Mutating a nanobody against a bacterial GIY-YIG nuclease family protein

The target is a bacterial GIY-YIG nuclease family protein, or possibly one domain of it: MADQDLMMVREIANELGRSKSHIHRVVERLGIEILKQKGERTRGQIAHFIRADDYPRILEDLTPSSDEESAHEALHGTGSFYLICLEPDLDPNRFKVGFGADVNERLRRHKTSAPFARIIKTWPCKALWEKTAIDCVSQGCERLHTEVFRAENIGDVLGRGDSFFGLMPEPMDSEP

The starting binder is a nanobody, numbered sequentially along its chain: EVQLVESGGGLVQAGGSLRLSCVASGIDFGEYPSAWYRQPPGNERDWVATIGESRTVSADSVKGRFTVSRDNAKNTLYLQMNSLEPEDTATYYCWDAQNDIWGQGTLVTVSS

The two are predicted to dock like this:
Amino acid sequence: MADQDLMMVREIANELGRSKSHIHRVVERLGIEILKQKGERTRGQIAHFIRADDYPRILEDLTPSSDEESAHEALHGTGSFYLICLEPDLDPNRFKVGFGADVNERLRRHKTSAPFARIIKTWPCKALWEKTAIDCVSQGCERLHTEVFRAENIGDVLGRGDSFFGLMPEPMDSEP
Amino acid sequence: EVQLVESGGGLVQAGGSLRLSCVASGIDFGEYPSAWYRQPPGNERDWVATIGESRTVSADSVKGRFTVSRDNAKNTLYLQMNSLEPEDTATYYCWDAQNDIWGQGTLVTVSS
Repeated sequence: MADQDLMMVREIANELGRSKSHIHRVVERLGIEILKQKGERTRGQIAHFIRADDYPRILEDLTPSSDEESAHEALHGTGSFYLICLEPDLDPNRFKVGFGADVNERLRRHKTSAPFARIIKTWPCKALWEKTAIDCVSQGCERLHTEVFRAENIGDVLGRGDSFFGLMPEPMDSEP
Repeated sequence: EVQLVESGGGLVQAGGSLRLSCVASGIDFGEYPSAWYRQPPGNERDWVATIGESRTVSADSVKGRFTVSRDNAKNTLYLQMNSLEPEDTATYYCWDAQNDIWGQGTLVTVSS
């Protein structure tokens, strides 16, 4: 198959103003074959391509037709993983972790019951990574509630977060 | 379609070693981070290690005993487990960060 008959998924996403994640979901839903190639176009990295003949099918699918597609996109969105200390002065090792598109809104809701709550750090994150990120940073911590933990040293939790997200790719879906 | 298949599990005595494999199709391990997890019988899933492009991060409980590696030509992720202890008994899973998918798992049983 000649390279001129192929379109790179990353370039398709950029041209259409959508995330790579969104284009991959559309490709999967439509049953379009993903081709893996590397060469000069990809600077020696393996990248995902589709046949150019399949591109119009992607364009047609992206035409808004129902609210179900909007709900599907919300499930796969991007945002930030946050580490919030609920009582920084009295219980500095009790913390909450999670994911949100708007971390300031999440903090505001927590301040209803924890008025001194403070964001310790955020990391760019995809929604799909939330559970595994929580598992990593909370390892060895006492679970107090669903997403609330007590560490022996909150610095270790912060360090695990830095290490975990340092291995993750940039969340391309974080762009509007 | 994206698919992950783990293998290499089995019964081993304490102090022994095993190497687990995870073969992927539909994704390229060298392009996106991958991870090993384990679920001990009757317990929640525990993170074991994540491998990025060239670096790994491992849980404290397995540092020095477990080594993660990747063979991009075979699109295979490996977990070398040494100095196994009964506490390492679990079903081991590999996980793909791009698609949030898991393999079926491979059971490791460490006897005393």

All structures and outcomes here come from computation, and none has been checked by experiment.

What happens when the starting nanobody, the first template, receives A97N in CDR3? Predicted binding is weaker. Binder A97 only grazes target W129, and with asparagine there the calculation finds no reliable placement for the nanobody. A larger, polar side chain may fit poorly beside that ring, but there are no new contacts to examine. The template is unchanged.

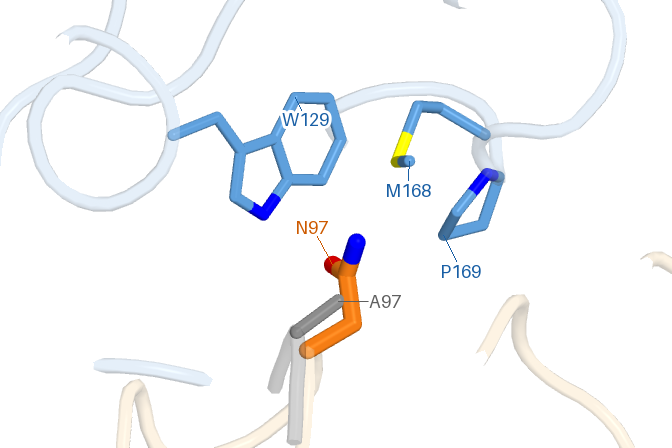
A97N near target W129, M168 and P169, with the old side chain in gray, the new one in orange and target residues in blue. Here and below, any dashes link polar atoms that lie close in one sampled model; the discussion ignores those that don't recur across predictions.

How does R55L+W95H, with one mutation in CDR2 and one in CDR3, compare with the template? The pair is predicted to be about neutral. In the template, binder R55 rests against target L167 and binder W95 against target T132. The new design cannot be placed with confidence, so contacts do not explain the tie, and it does not show that either mutation is harmless alone. Neither is kept.

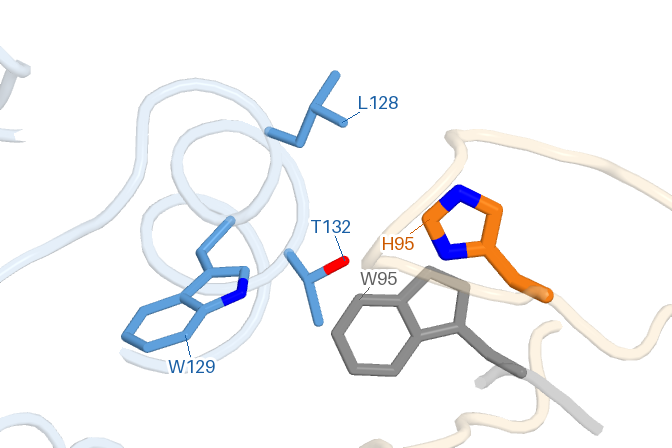
W95H, shown with target L128, W129 and T132.

What is the effect of E53Q+V57S, both in CDR2? The calculation disfavors it. Binder E53 has no consistent partner, whereas V57 lies against S163 and L167 on a target helix. Serine would offer that leucine less nonpolar surface, which is a plausible cost. However, the resulting arrangement is uncertain and the two mutations cannot be separated. The starting nanobody remains the template.

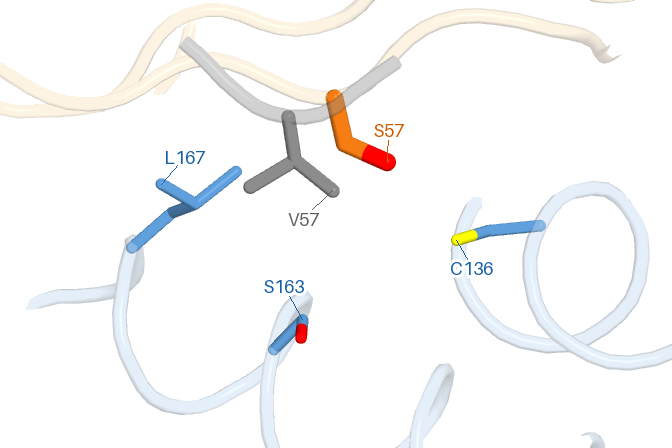
V57S, shown with target C136, S163 and L167.

What does G52F do in CDR2? Predicted binding becomes much stronger. Glycine has no side chain and makes only marginal contact with target L167, while phenylalanine lays its ring against M168 and P169 in the adjoining target loop. Methionine and proline are both good nonpolar partners for an aromatic ring.

The nanobody also shifts on the target. Binder T50 gains a hydrogen bond to target T132, binder D60 gains a backbone hydrogen bond with target Q139, and binder W102 meets target K131. The benefit probably comes from both the ring and this new seating. G52F enters the template.

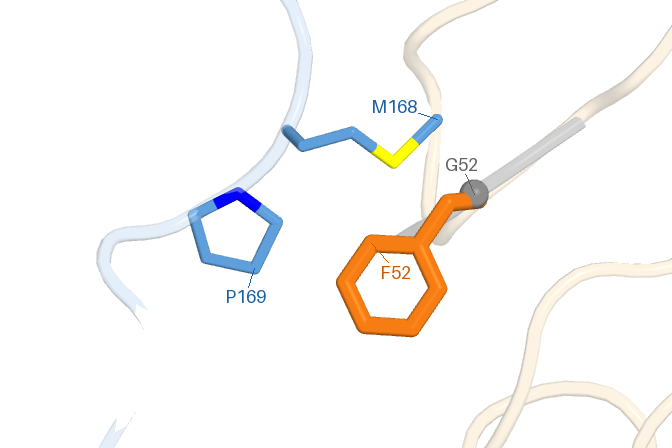
G52F, shown with target M168 and P169.

What follows if the same position takes a charge, with F52E? This design scores below the template. The glutamate still touches target M168 and P169, and it adds a salt bridge to target K126 and a hydrogen bond to target W129. Binder E53 and R55 also pick up contacts on the target loop, while binder T50 loses target F164.

Extra contacts need not mean a better interface. A carboxylate gives up favorable interactions with water when it lies against nonpolar groups, and its new polar partners may not repay that cost or replace the ring. F52 stays.

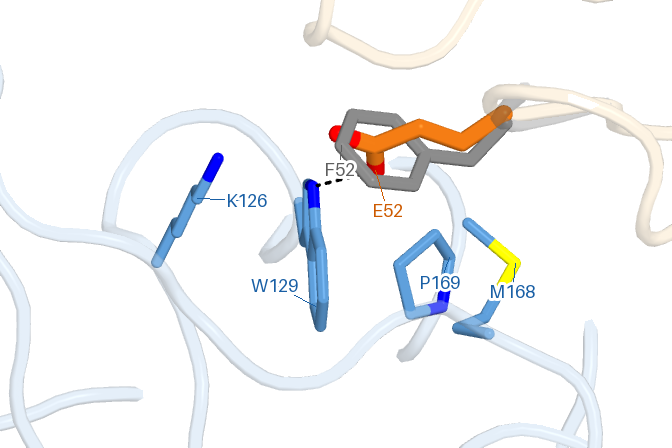
F52E, shown with target K126, W129, M168 and P169.

How does the CDR2 pair F52W+A59P fare? It is predicted to be strongly deleterious. In the template, binder F52 covers target M168 and P169 and binder A59 just brushes target Q139, but the mutant has no dependable binding geometry. Tryptophan may be too bulky for the site, or proline may distort the backbone next to binder D60. Either could account for the loss, and both are discarded.

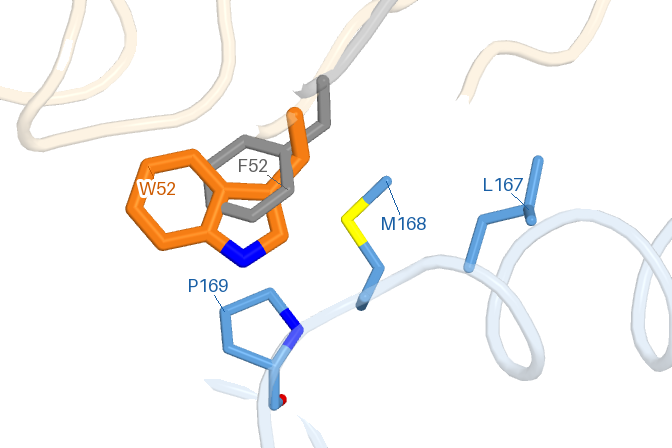
F52W, shown with target L167, M168 and P169.

What comes of T50Q, a longer polar side chain in CDR2? Predicted binding weakens. Binder T50 hydrogen-bonds to target T132 and touches target F164. Glutamine leaves T132 and instead bonds to the backbone of target F164 and L167.

The nanobody moves as well. Binder Y37 trades its hydrogen bond to target D135 for one to the backbone of T132, and binder P33 slides from target W129 toward P169. The extra reach seems to pull the interface into a less favorable arrangement, so the template keeps T50.

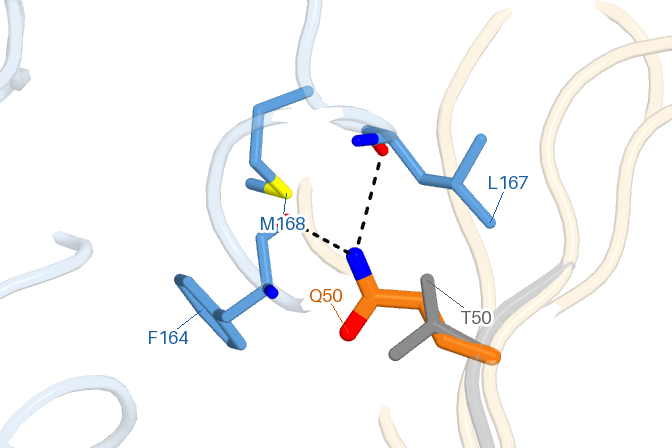
T50Q, shown with target F164, L167 and M168.

What difference does one more carbon make in CDR2, with V57I? The calculation favors it. In the current template, binder V57 touches target F164. Isoleucine reaches C136, S163, F164 and L167, spanning two target helices, although binder T50 gives up its own contact with F164. The likely explanation is that the longer branched side chain fills a mostly nonpolar patch more completely. V57I is carried forward alongside G52F.

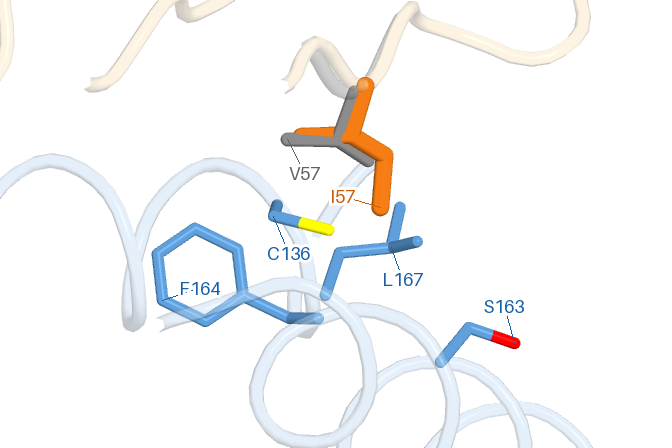
V57I, shown with target C136, S163, F164 and L167.

What does R55L do by itself on this template? The CDR2 mutation is predicted to be deleterious. Binder R55 lies along target L167 and donates a hydrogen bond to its backbone. Leucine cannot make that bond and hardly reaches L167 at all.

Matching leucine with leucine sounds reasonable, but arginine appears to supply both reach and a polar tip. The earlier tie for R55L+W95H involved a different template and a second mutation, so it is not a comparable test. R55 is retained.

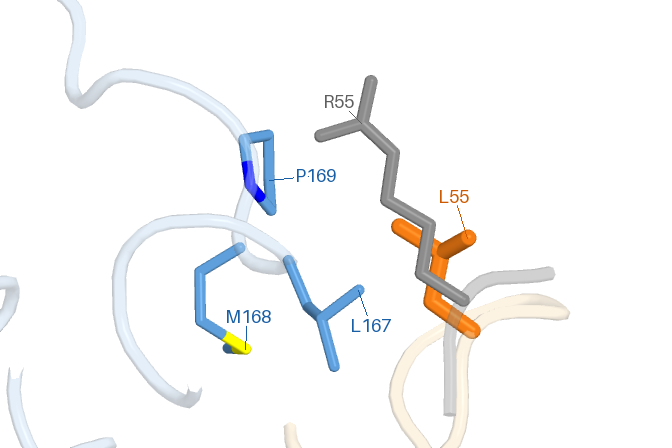
R55L, shown with target L167, M168 and P169.

Where does T56S+D100Q, in CDR2 and CDR3 respectively, stand against the template? It scores above it. Binder position 56 only skims target L167, whether it is threonine or serine. Binder D100 has a faint contact with target K131, whereas Q100 settles against target L128 and hydrogen-bonds to its backbone. Binder T50 also regains target F164 and lies less closely against T132, while keeping its hydrogen bond there.

Glutamine is longer than aspartate and can donate to a backbone carbonyl, which makes D100Q the more visible explanation. Neither mutation is tested alone, though, so the credit belongs to the pair. Both join the template.

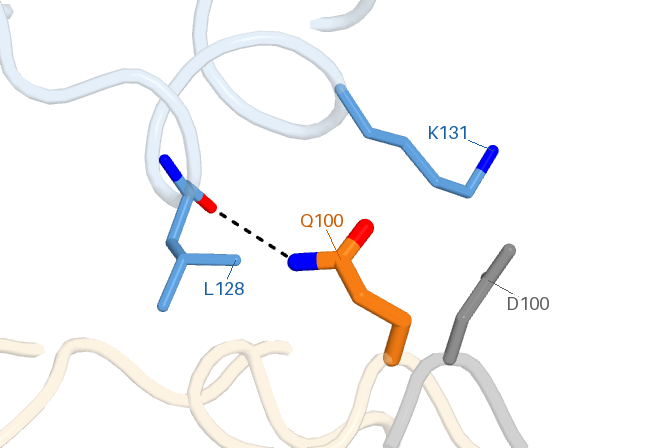
D100Q, shown with target L128 and K131.

How does the interface respond to T50N in CDR2? The design is disfavored by the calculation. Like threonine, asparagine hydrogen-bonds to target T132 and touches target F164, and it also sits more closely against T132. The losses are next door, where binder F52 lets go of target M168 and binder I57 of target C136.

Keeping the hydrogen bond is evidently not enough. Taken with T50Q, this suggests that compact threonine leaves its neighbors better placed than an amide does. The template stays as it is.

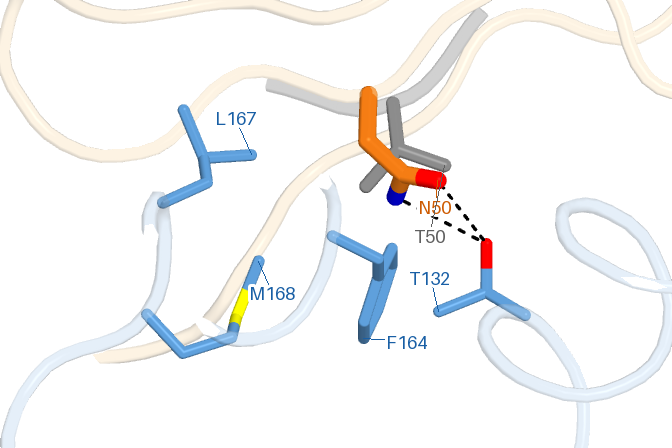
T50N, shown with target T132, F164, L167 and M168.

What is the result of P33T in CDR1? Predicted binding is much weaker. Binder P33 rests against target W129 and M168. Threonine keeps W129 and even forms a hydrogen bond to it, but loses M168, and binder Y32 and Q100 both lose their packing against target L128. Proline probably contributes a compact nonpolar surface and a restrained backbone, which one hydrogen bond does not replace. P33 is kept.

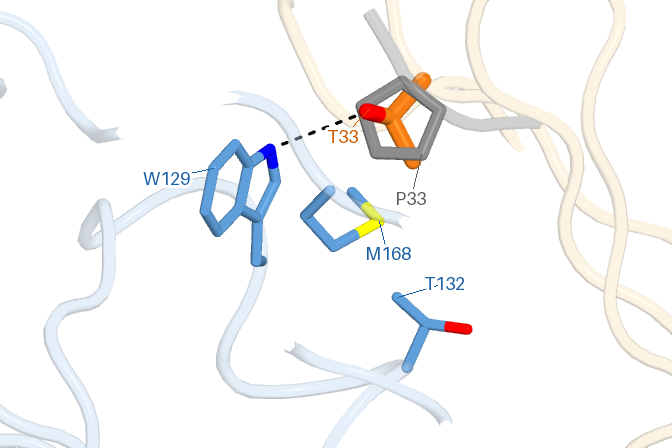
P33T, shown with target W129, T132 and M168.

What does the calculation make of W95L in CDR3? It strongly disfavors the mutation. Binder W95 spreads across K131 and T132 on a target helix, while leucine scarcely reaches T132. The nanobody shifts, and although binder Y37 now hydrogen-bonds to T132, binder T50 no longer does. Binder Y32 also leaves target L128, and binder P33 leaves target W129.

The broad ring seems to support this seating in a way that leucine cannot. Histidine appears here only in the earlier pair, whose geometry is unresolved, so the value of a smaller ring remains open. W95 stays.

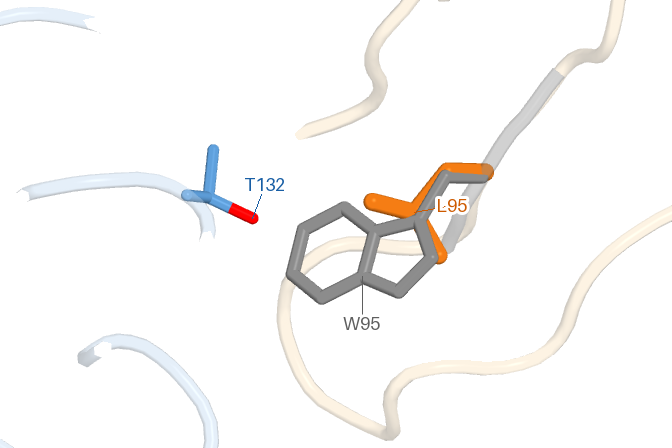
W95L, shown with target T132.

How does an aromatic side chain in CDR1 perform, with P33Y? This design scores far below the template. Tyrosine contacts target L128, W129 and T132 and hydrogen-bonds to the backbone of L128, but it gives up proline's contact with target M168. Elsewhere, binder W47 loses target Q139, binder T50 loses target F164 and binder W95 loses target T132.

The large ring may wedge other parts of the interface apart. Both replacements for P33 gain a hydrogen bond and lose M168, which suggests that proline's shape matters more than polar bonding here. The template is unchanged.

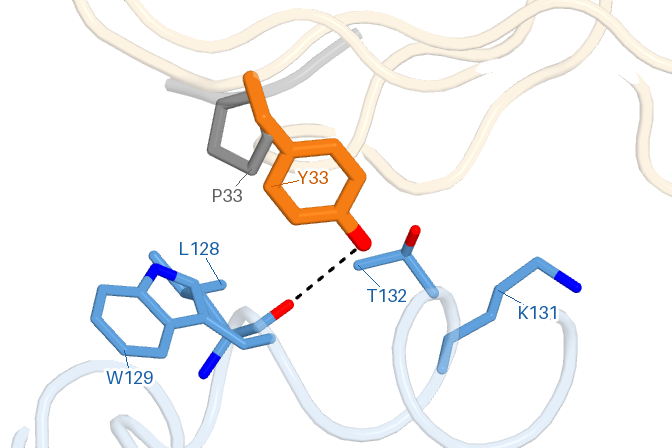
P33Y, shown with target L128, W129, K131 and T132.

What happens with T50A+I57T, two smaller side chains in CDR2? The pair is predicted to be deleterious. Binder A50 still touches target F164 but has no hydroxyl to bond with target T132. Binder T57 holds on to target L167 but loses C136, S163 and F164, and binder W95 slips off T132. Losing the hydrogen bond and losing nonpolar coverage could each contribute, in unknown shares. Neither mutation is adopted.

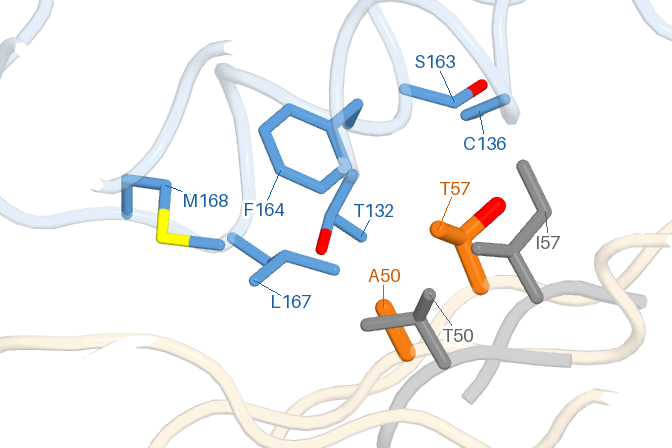
T50A+I57T, shown with target T132, C136, S163, F164, L167 and M168.

The best design overall is G52F+T56S+V57I+D100Q, which scores far above the starting nanobody and has a confidently predicted interface: EVQLVESGGGLVQAGGSLRLSCVASGIDFGEYPSAWYRQPPGNERDWVATIFESRSISADSVKGRFTVSRDNAKNTLYLQMNSLEPEDTATYYCWDAQNQIWGQGTLVTVSS

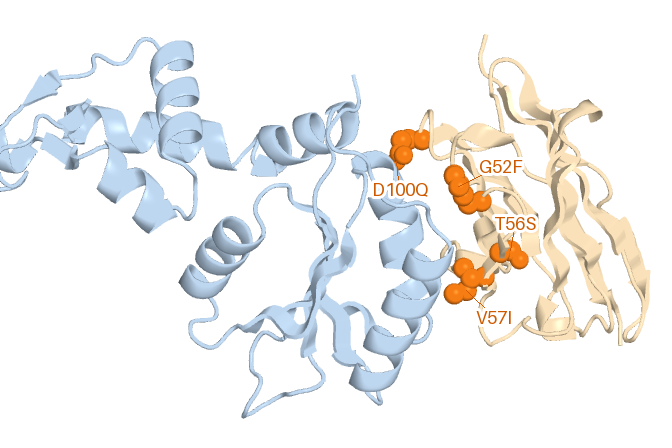
The whole final complex, with the target in pale blue, the binder in pale orange and side chains that differ from the start as orange spheres.

Against this target, the predictions favor well-fitted nonpolar side chains supported by selected hydrogen bonds. They favor phenylalanine at binder position 52 against target M168 and P169, isoleucine at 57 across target C136, S163, F164 and L167, proline at 33 against target W129 and M168, and tryptophan at 95 over target K131 and T132. Among polar residues, they favor compact T50 bonding to target T132 and long R55 reaching the backbone of target L167. Binder Q100, which bonds to the backbone of target L128, is supported only together with S56.

Binder Y32 on target L128 and the framework residues Y37, W47, D60 and W102, which meet target K131, D135, C136 and Q139, complete the modelled interface, though no mutation tests them. The calculations argue against glutamate at binder position 52, amides at 50, leucine at 55 or 95, threonine or tyrosine at 33 and, on the starting template, asparagine at 97. More generally, they disfavor gaining a polar contact at the expense of the nonpolar fit around it.